User: The target is a bacterial NodB homology domain-containing protein: MATVVVSVDCAAANQGQCYTPELVRVAEEFHVPMTWLITVSASDPMSNIMLYHREYLHRIPSWHEIGLRVHFQSNGNYITEERERAMLIQEGKDLLKQCHVKPTAFRAADYALQASDLRYLEDIGIMVDGTPAPGVVVEGKVDWSNAPVQPYHPAYDDLKAQGNARLLLVPLATHEGQAAYLDMEWDFLQTIMERYLQQSSVISIAAHDWANGVANWRRCVQFLRGRGCRFVTLSQLASEWGG

The starting nanobody is: QVQLQESGGGLVQAGGSLRLSCAASGNVSSIKGVGWYRQAPGKERELVASILRNFIPKYADSVKGRFTISRDNAKNTVYLQMNSLKPEDTAVYYCAAITTLPDRAGYKFEDYVDYWGQGTQVTVSS

The two are predicted to dock like this:
């Protein structure tokens, strides 16, 4: 019996096939909430607020959560400079504000959160981050080896250490160096869920709005509800987390 | 330092089947995904199918329901099972490997390819 968060990496608004309606339909059928992490980029000339309204805001029920996702990349180059990253976070917040969204949940694309981001995220009102993926390594960007597997408050100078940051990190469930996504093969996803049910109080699973995970979403809800699991948003988890 | 070797191409009558193999050698643990491309004479190379490690395979619309990509991790080999072949499937088929998983929607698999095979000819007679 565990608390489950399912969050959607939303980046398909300007990229063709978007599975938001189908994922919402399953969530509503079973009365479970999702967290929708909208990737906002001022540097994408095809990105605009009207697409966010059409593809997400009009389709996502108000009792679900909408949060912020940032891809720290410019002209194909990964961005490591603290001030430049902070500017991208702020731009994302400001664009969502124009859509009347005040996000409290965040995810860095490609697992690529940096310790320097923590204070900026807190300063704009983010309570919870869903980026960590224990054991995942992205060459030249991030190394989550030996990261905590359950929610924790990090140290401001070490994302993998417990400390006194106000921000709660909620790691994705992982197995063999990969995080759990609804568009994975069912047997692999089931293995991850079974392992976490044995040892963990929280299971965080992601989805891609650009990839068809709809059948697995239905299977996932049926599987976890059948084991007495409760579904919450990222911010709901953070508000309930002791500590 | 990955090498890719395709096999299984040939001549087949319309409606027939072929299975292509892409055997990988060298630093095979670095491979995060494999795609099958094809190029018909006078046409642009196109992605036919791809499989990322532990993700559900993807297919081009023109082959969906007829072709199946699969992998055998013990043999470090990815297969393309091609059923109900049509003359328009005639092409040179290439396998391609990536070592970095794509990190955005709308990605072009080709932009991530680190290794290409030499290709194998498939000819479907009418």
């Amino acid at each position: 019996m565990a608390t489950v968060v399912v969050s959607v990496d939303c980046a398909a608004a300007n990229q063709g096939q978007c599975y938001t309606p189908e994922l919402v339909r399953v969530a509503e059928e079973f009365h479970v909430p999702m967290t929708w992490l909208i990737t906002v980029s001022a540097s994408d000339p095809m990105s605009n607020i009207m697409l966010y309204h059409r593809e997400y805001l009009h389709r996502i029920p108000s009792w679900h959560e909408i949060g912020l996702r940032v891809h720290f990349q410019s002209n194909g180059n990964y961005i490591t400079e603290e001030r430049e990253r902070a500017m991208l976070i702020q731009e994302g917040k400001d664009l969502l504000k124009q859509c009347h969204v005040k996000p409290t949940a965040f995810r860095a694309a490609d697992y690529a959160l940096q310790a320097s981001d923590l204070r900026y995220l807190e300063d704009i009102g983010i309570m919870v981050d869903g980026t960590p993926a224990p054991g995942v390594v992205v060459e030249g960007k991030v190394d989550w080896s030996n990261a905590p597997v359950q929610p924790y408050h990090p140290a401001y100078d070490d994302l993998k250490a417990q400390g006194n940051a106000r921000l709660l990190l909620v790691p994705l469930a992982t197995h063999e160096g990969q995080a759990a996504y609804l568009d994975m093969e069912w047997d692999f996803l089931q293995t991850i869920m079974e392992r976490y049910l044995q040892q963990s109080s929280v299971i965080s699973i992601a989805a891609h709005d650009w990839a068809n995970g709809v059948a697995n979403w239905r299977r996932c809800v049926q599987f976890l509800r059948g084991r007495g699991c409760r579904f919450v948003t990222l911010s709901q988890l953070a508000s309930e987390w002791g500590g | 330092q990955v090498q890719l070797q395709e096999s299984g191409g040939g001549l087949v009558q319309a409606g027939g089947s072929l299975r292509l193999s892409c055997a990988a050698s060298g630093n095979v643990s670095s491979i995060k995904g494999v795609g099958w491309y094809r190029q018909a004479p006078g046409k642009e190379r196109e992605l036919v199918a791809s499989i990322l490690r532990n993700f559900i395979p993807k297919y081009a619309d023109s082959v969906k329901g007829r072709f199946t990509i699969s992998r055998d991790n013990a043999k470090n080999t990815v297969y393309l099972q091609m059923n109900s072949l049509k003359p328009e499937d005639t092409a040179v088929y290439y396998c391609a490997a990536i070592t970095t998983l794509p990190d955005r929607a709308g990605y072009k698999f080709e932009d991530y390819v680190d290794y290409w095979g030499q290709g194998t000819q498939v000819t479907v007679s009418s």

Where do they meet?

Advisor: Mostly on target loops. With each chain numbered sequentially, the nanobody's CDR2 lies along target Q178 to F188, while CDR3 reaches target A11, H71, D110 and W210. All structures and binding outcomes here are computed predictions, with nothing measured.

User: What do N54G and A105S do to the nanobody?

Advisor: N54 in CDR2 contacts target Q178, E185 and F188; A105 in CDR3 nestles against target A11, A12, Q15 and W210. Predicted affinity falls sharply. No reliable pose emerges, and neither mutation can be blamed separately.

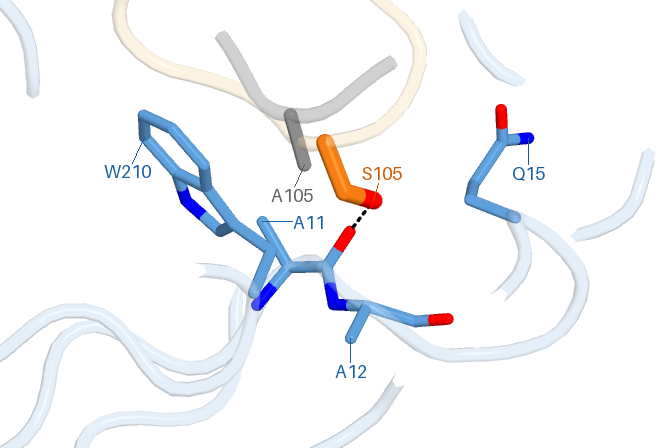
A105S near target A11, A12, Q15 and W210, with the old side chain gray, the new orange and the target blue. Here and below, any dashes link polar atoms that lie close in one sampled model; a bond that most other predictions lack is treated as absent in the text.

User: What about R53K with I56F?

Advisor: Both sit in CDR2, where R53's backbone hydrogen-bonds to target Q178, and I56 touches target M184 and pairs backbones with D183. Predicted affinity falls. K53 keeps its bond, but F56 loses the pairing, perhaps because its ring crowds the loop.

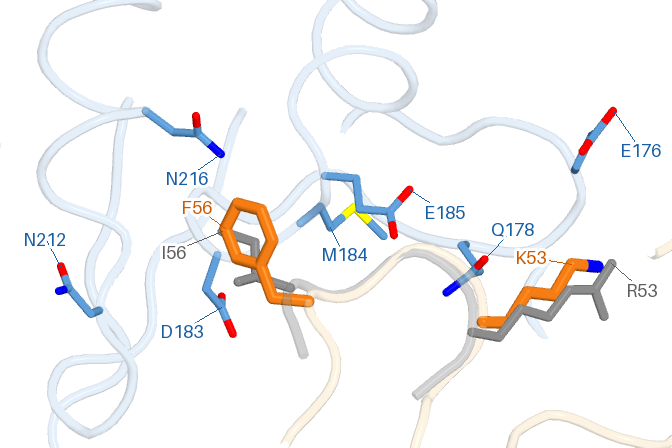
R53K and I56F near target Q178, D183 and M184.

User: And I56V with A105Y?

Advisor: I56 rests on target D183 and M184, and A105 lies among target A11, A12, Q15 and W210. Predicted affinity plunges, leaving no credible pose. Tyrosine may be too large for alanine's niche, though valine could contribute.

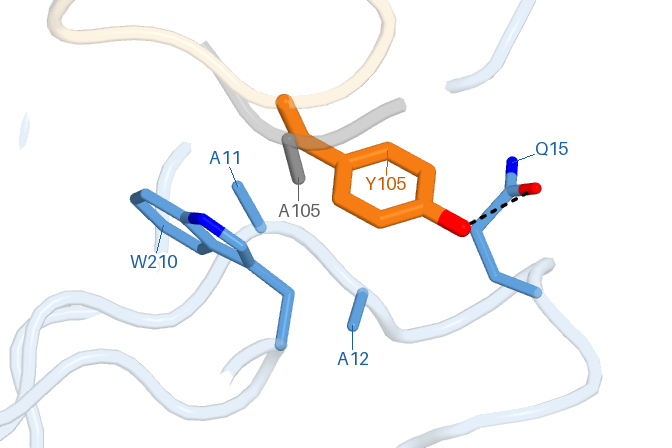
A105Y near target A11, A12, Q15 and W210.

User: Suppose I56M, R104D and A105S come together?

Advisor: Alongside those same contacts of I56 and A105, R104 in CDR3 leans on target H71. Predicted affinity rises, making this the current lead. M56 preserves the backbone pairing, D104 still meets H71, and S105 touches W210. Credit is shared, but serine's acceptability here casts suspicion on N54G in the first design.

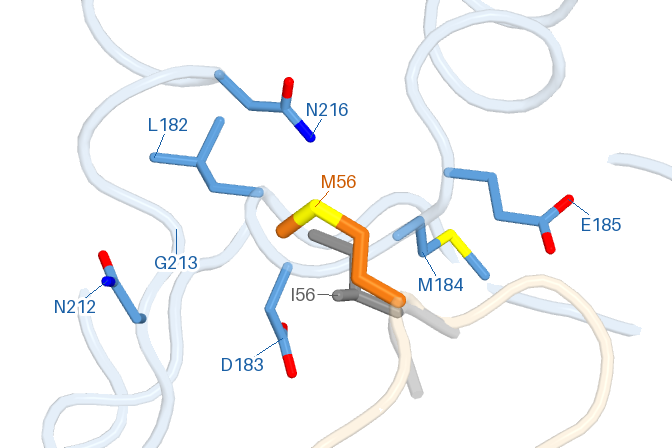
I56M beside target D183, M184 and E185.

User: From there, what of F55D, D103P and Y107N?

Advisor: F55 in CDR2 lies against target Y181, D183, M184 and H208. In CDR3, D103's backbone bonds to target R69, while Y107 has no steady partner. There is a steep fall in predicted affinity and no dependable pose. Aspartate beside target D183 may be repelled, and proline may distort CDR3.

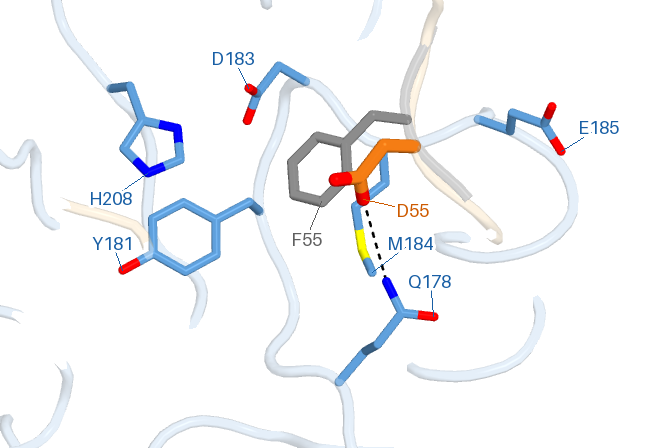
F55D near target Y181, D183, M184 and H208.

User: How about G106W and F109W in CDR3?

Advisor: G106 grazes target Q15, and F109 makes no lasting contact. Predicted affinity rises, and this becomes the current lead. W106 meets target W210, and nanobody K58 gains contacts with W210 and A211. Added aromatic surface plausibly helps, although W109, still without a partner, could act indirectly.

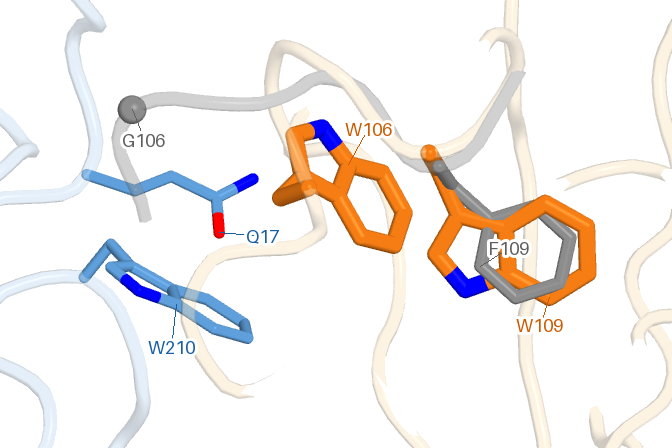
G106W and F109W with target Q17 and W210, the old binder overlaid on the new pose.

User: What happens with R53I, T100S and Y107F?

Advisor: R53 bonds to target Q178 through backbone and side chain, T100 in CDR3 brushes target V138, and Y107 now touches target Q15. Predicted affinity holds about level, so the lead stays. S100 loses contact, but I53 keeps the backbone bond and F107 keeps Q15, suggesting the removed polar groups matter little.

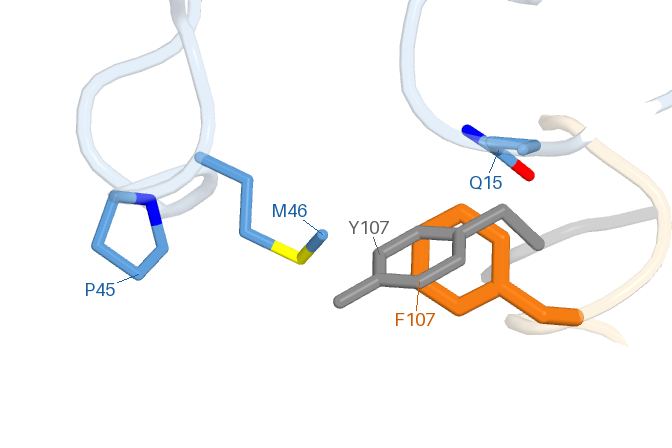
Y107F near target Q15, P45 and M46.

User: And F55V with T100V?

Advisor: F55 covers target Y181, D183 and M184; T100 skims target V138. This pair lowers predicted affinity. V100 settles against V138, but V55 reaches only D183, probably being too small to replace the ring.

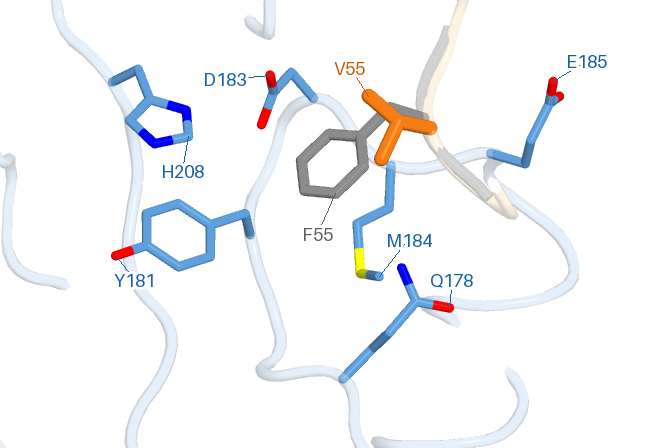
F55V near target Y181, D183 and M184.

User: What if those positions take F55W and T100Y?

Advisor: They replace the same ring contacts and the same light touch on target V138. Predicted affinity is essentially unchanged, and the lead stands. W55 keeps the ring's partners and adds target H208, while Y100 bonds to target V137's backbone. The pose shifts, and nanobody N54 and L101 lose packing against target Q178, possibly cancelling the gains.

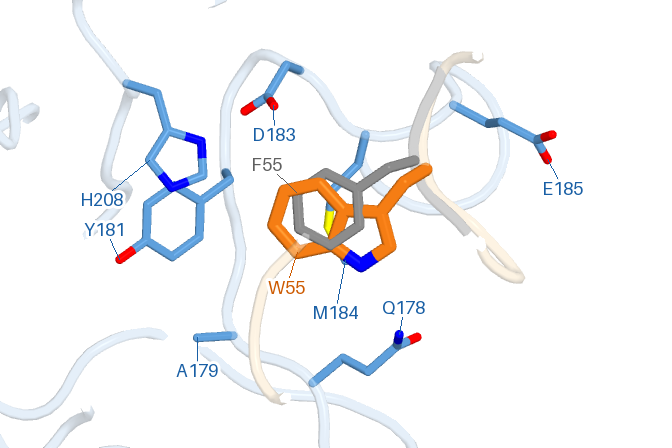
F55W near target Y181, D183, M184 and H208.

User: How does N54G fare with F55Y?

Advisor: N54's side chain bonds to target Q178 and touches F188, next to F55 on target Y181, D183 and M184. Predicted affinity falls a long way. G54 retains only its backbone bond to E185, Y55 loses Y181, and the shifted pose breaks nanobody M56's pairing with D183. Together they seem to loosen CDR2's hold.

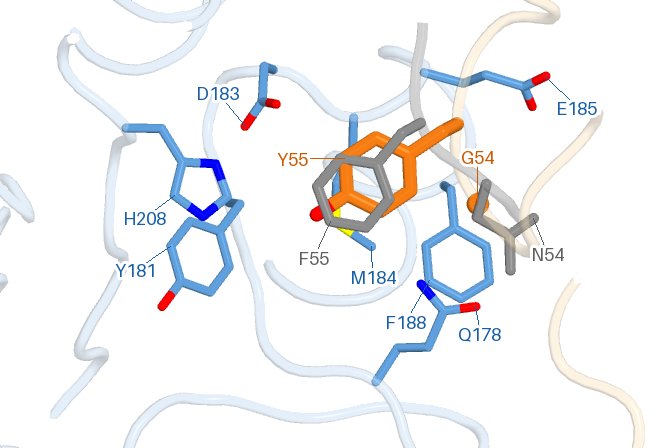
N54G and F55Y near target Q178, Y181, E185 and F188.

User: And N54G with K108Y?

Advisor: N54 engages target Q178, E185 and F188, whereas K108 in CDR3 hardly reaches target H71. Predicted affinity goes down. Y108 bonds to target D44 and rests on H71, but G54 gives up Q178 and F188, and nanobody K58 and W106 leave target W210. Every G54 design has lost ground, which implicates the missing side chain.

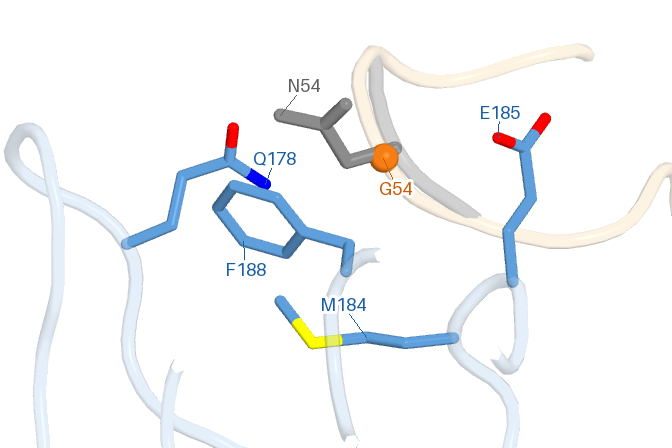
N54G near target Q178, E185 and F188.

User: What about F55W, K58P and D103E?

Advisor: F55 occupies its usual patch. K58 in CDR2 forms a salt bridge with target D183 and touches W210 and A211; D103 bridges to target R69 and bonds to H208 through its backbone. The result is a fall in predicted affinity. W55 keeps its partners and E103 keeps R69 but loses H208, while P58 loses all steady contact. Since tryptophan was tolerated earlier, proline or glutamate is the likelier cause.

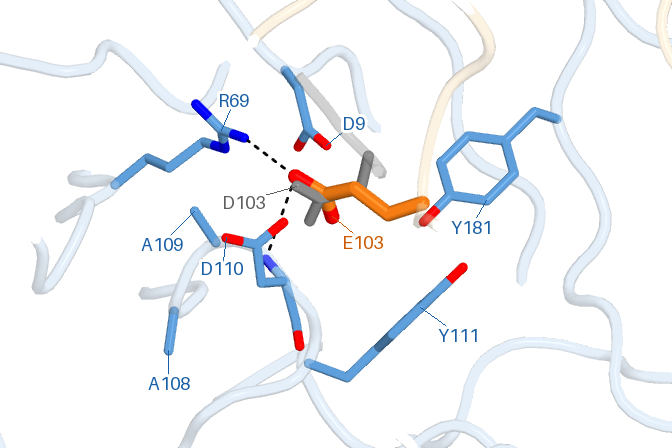
D103E near target D9, R69, D110 and Y111.

User: What do K58Q and D111S do?

Advisor: K58 has those contacts with target D183, W210 and A211, and nanobody D111 in CDR3 just brushes target Q73. Predicted affinity rises, giving a new current lead. Q58 touches only A211 and S111 has no steady partner, so their own contacts don't explain it. Subtle resettling may: nanobody F55 gains target H208, and D104 bonds to target H71 while losing a salt bridge to R69.

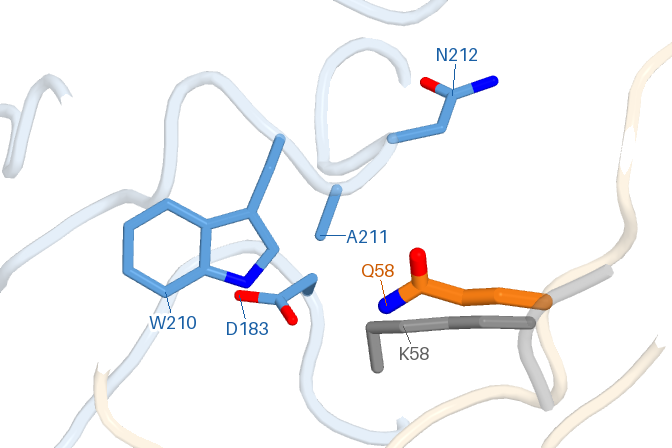
K58Q near target D183, W210 and A211.

User: On that lead, what of F55W, Y59R and S105N?

Advisor: F55 spans target Y181, D183, M184 and H208, and Y59's backbone in CDR2 bonds to target Q17. S105 now bonds to target A11 and Q15, snug against A12 and W210. Predicted affinity drops heavily. The pose moves, and although W55 keeps its partners, R59 and N105 lose theirs. Asparagine may overfill the niche, but arginine could also be responsible.

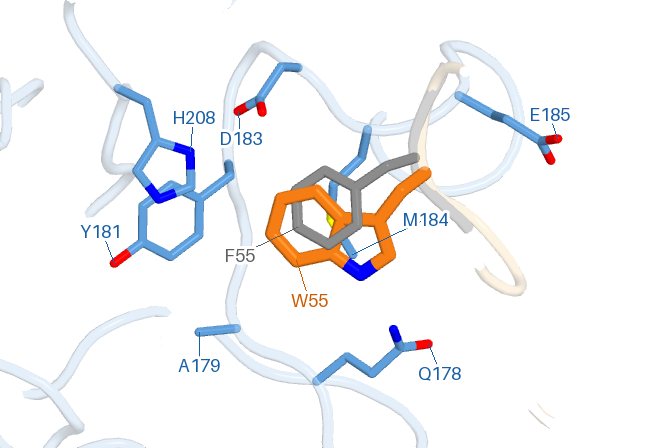
F55W among target Y181, D183, M184 and H208.

User: How about N54H with D103E?

Advisor: N54 hydrogen-bonds to target Q178, and D103 bridges to target R69 while bonding to D110's backbone. Predicted affinity falls markedly. H54 still touches Q178 and F188 but loses the Q178 bond; E103 keeps R69 and gains target Y181 but loses the D110 bond. Both positions seem to need precise geometry.

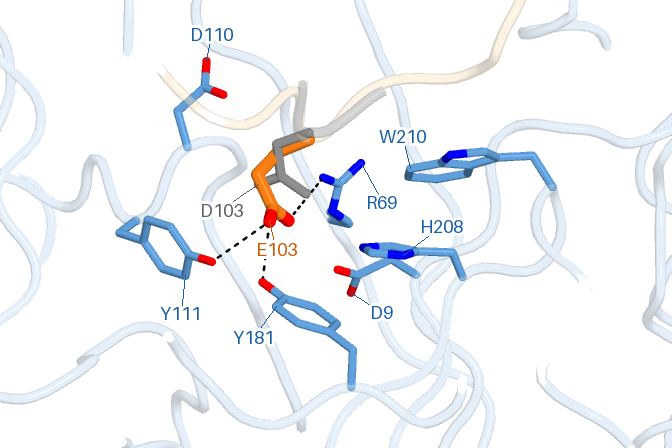
D103E near target R69, D110 and Y181.

User: And N54H with L101P and K108Y?

Advisor: N54 and CDR3's L101 both contact target Q178, and K108 now forms a salt bridge with target D44. Predicted affinity declines. H54 and P101 lose Q178, as does nanobody R53's backbone, and Y108 merely grazes target S43. Those lost contacts probably share the blame.

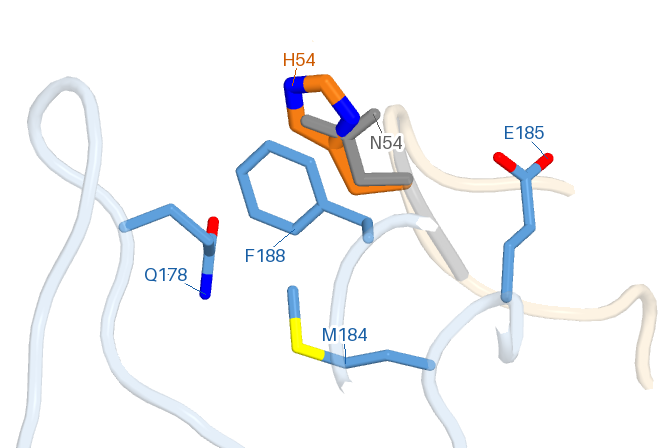
N54H near target Q178, E185 and F188.

User: Which design comes out best?

Advisor: The one carrying I56M, K58Q, R104D, A105S, G106W, F109W and D111S, with a confidently modelled interface and predicted affinity far above the start: QVQLQESGGGLVQAGGSLRLSCAASGNVSSIKGVGWYRQAPGKERELVASILRNFMPQYADSVKGRFTISRDNAKNTVYLQMNSLKPEDTAVYYCAAITTLPDDSWYKWESYVDYWGQGTQVTVSS

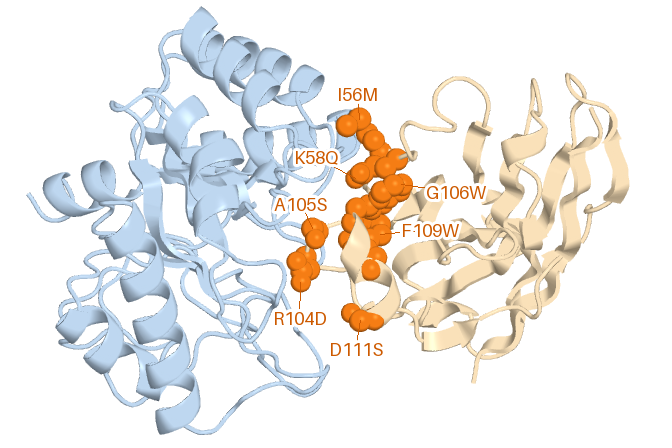
The final complex, target pale blue and nanobody pale orange, with side chains that differ from the start as orange spheres.

User: So what does this target want from a binder?

Advisor: The predictions favor a CDR2 fitted closely along target Q178 to F188: asparagine at 54 to bond with Q178, phenylalanine at 55 against Y181, M184 and H208, and a residue such as methionine at 56 that preserves backbone pairing with D183. Tryptophan can be tolerated at 55, and position 58 needs no salt bridge.

In CDR3 they favor aspartate at 103 facing target R69, aspartate at 104 by H71, a small residue at 105 between A11 and W210, and tryptophan at 106, which ends up against Q17. Leucine 101 and lysine 108 add contacts with target Q178 and D44.

They discourage glycine or histidine at 54, small or acidic residues at 55, glutamate at 103, larger residues at 105, and proline at 58, 101 or 103. Because every design combines mutations, each preference remains an inference.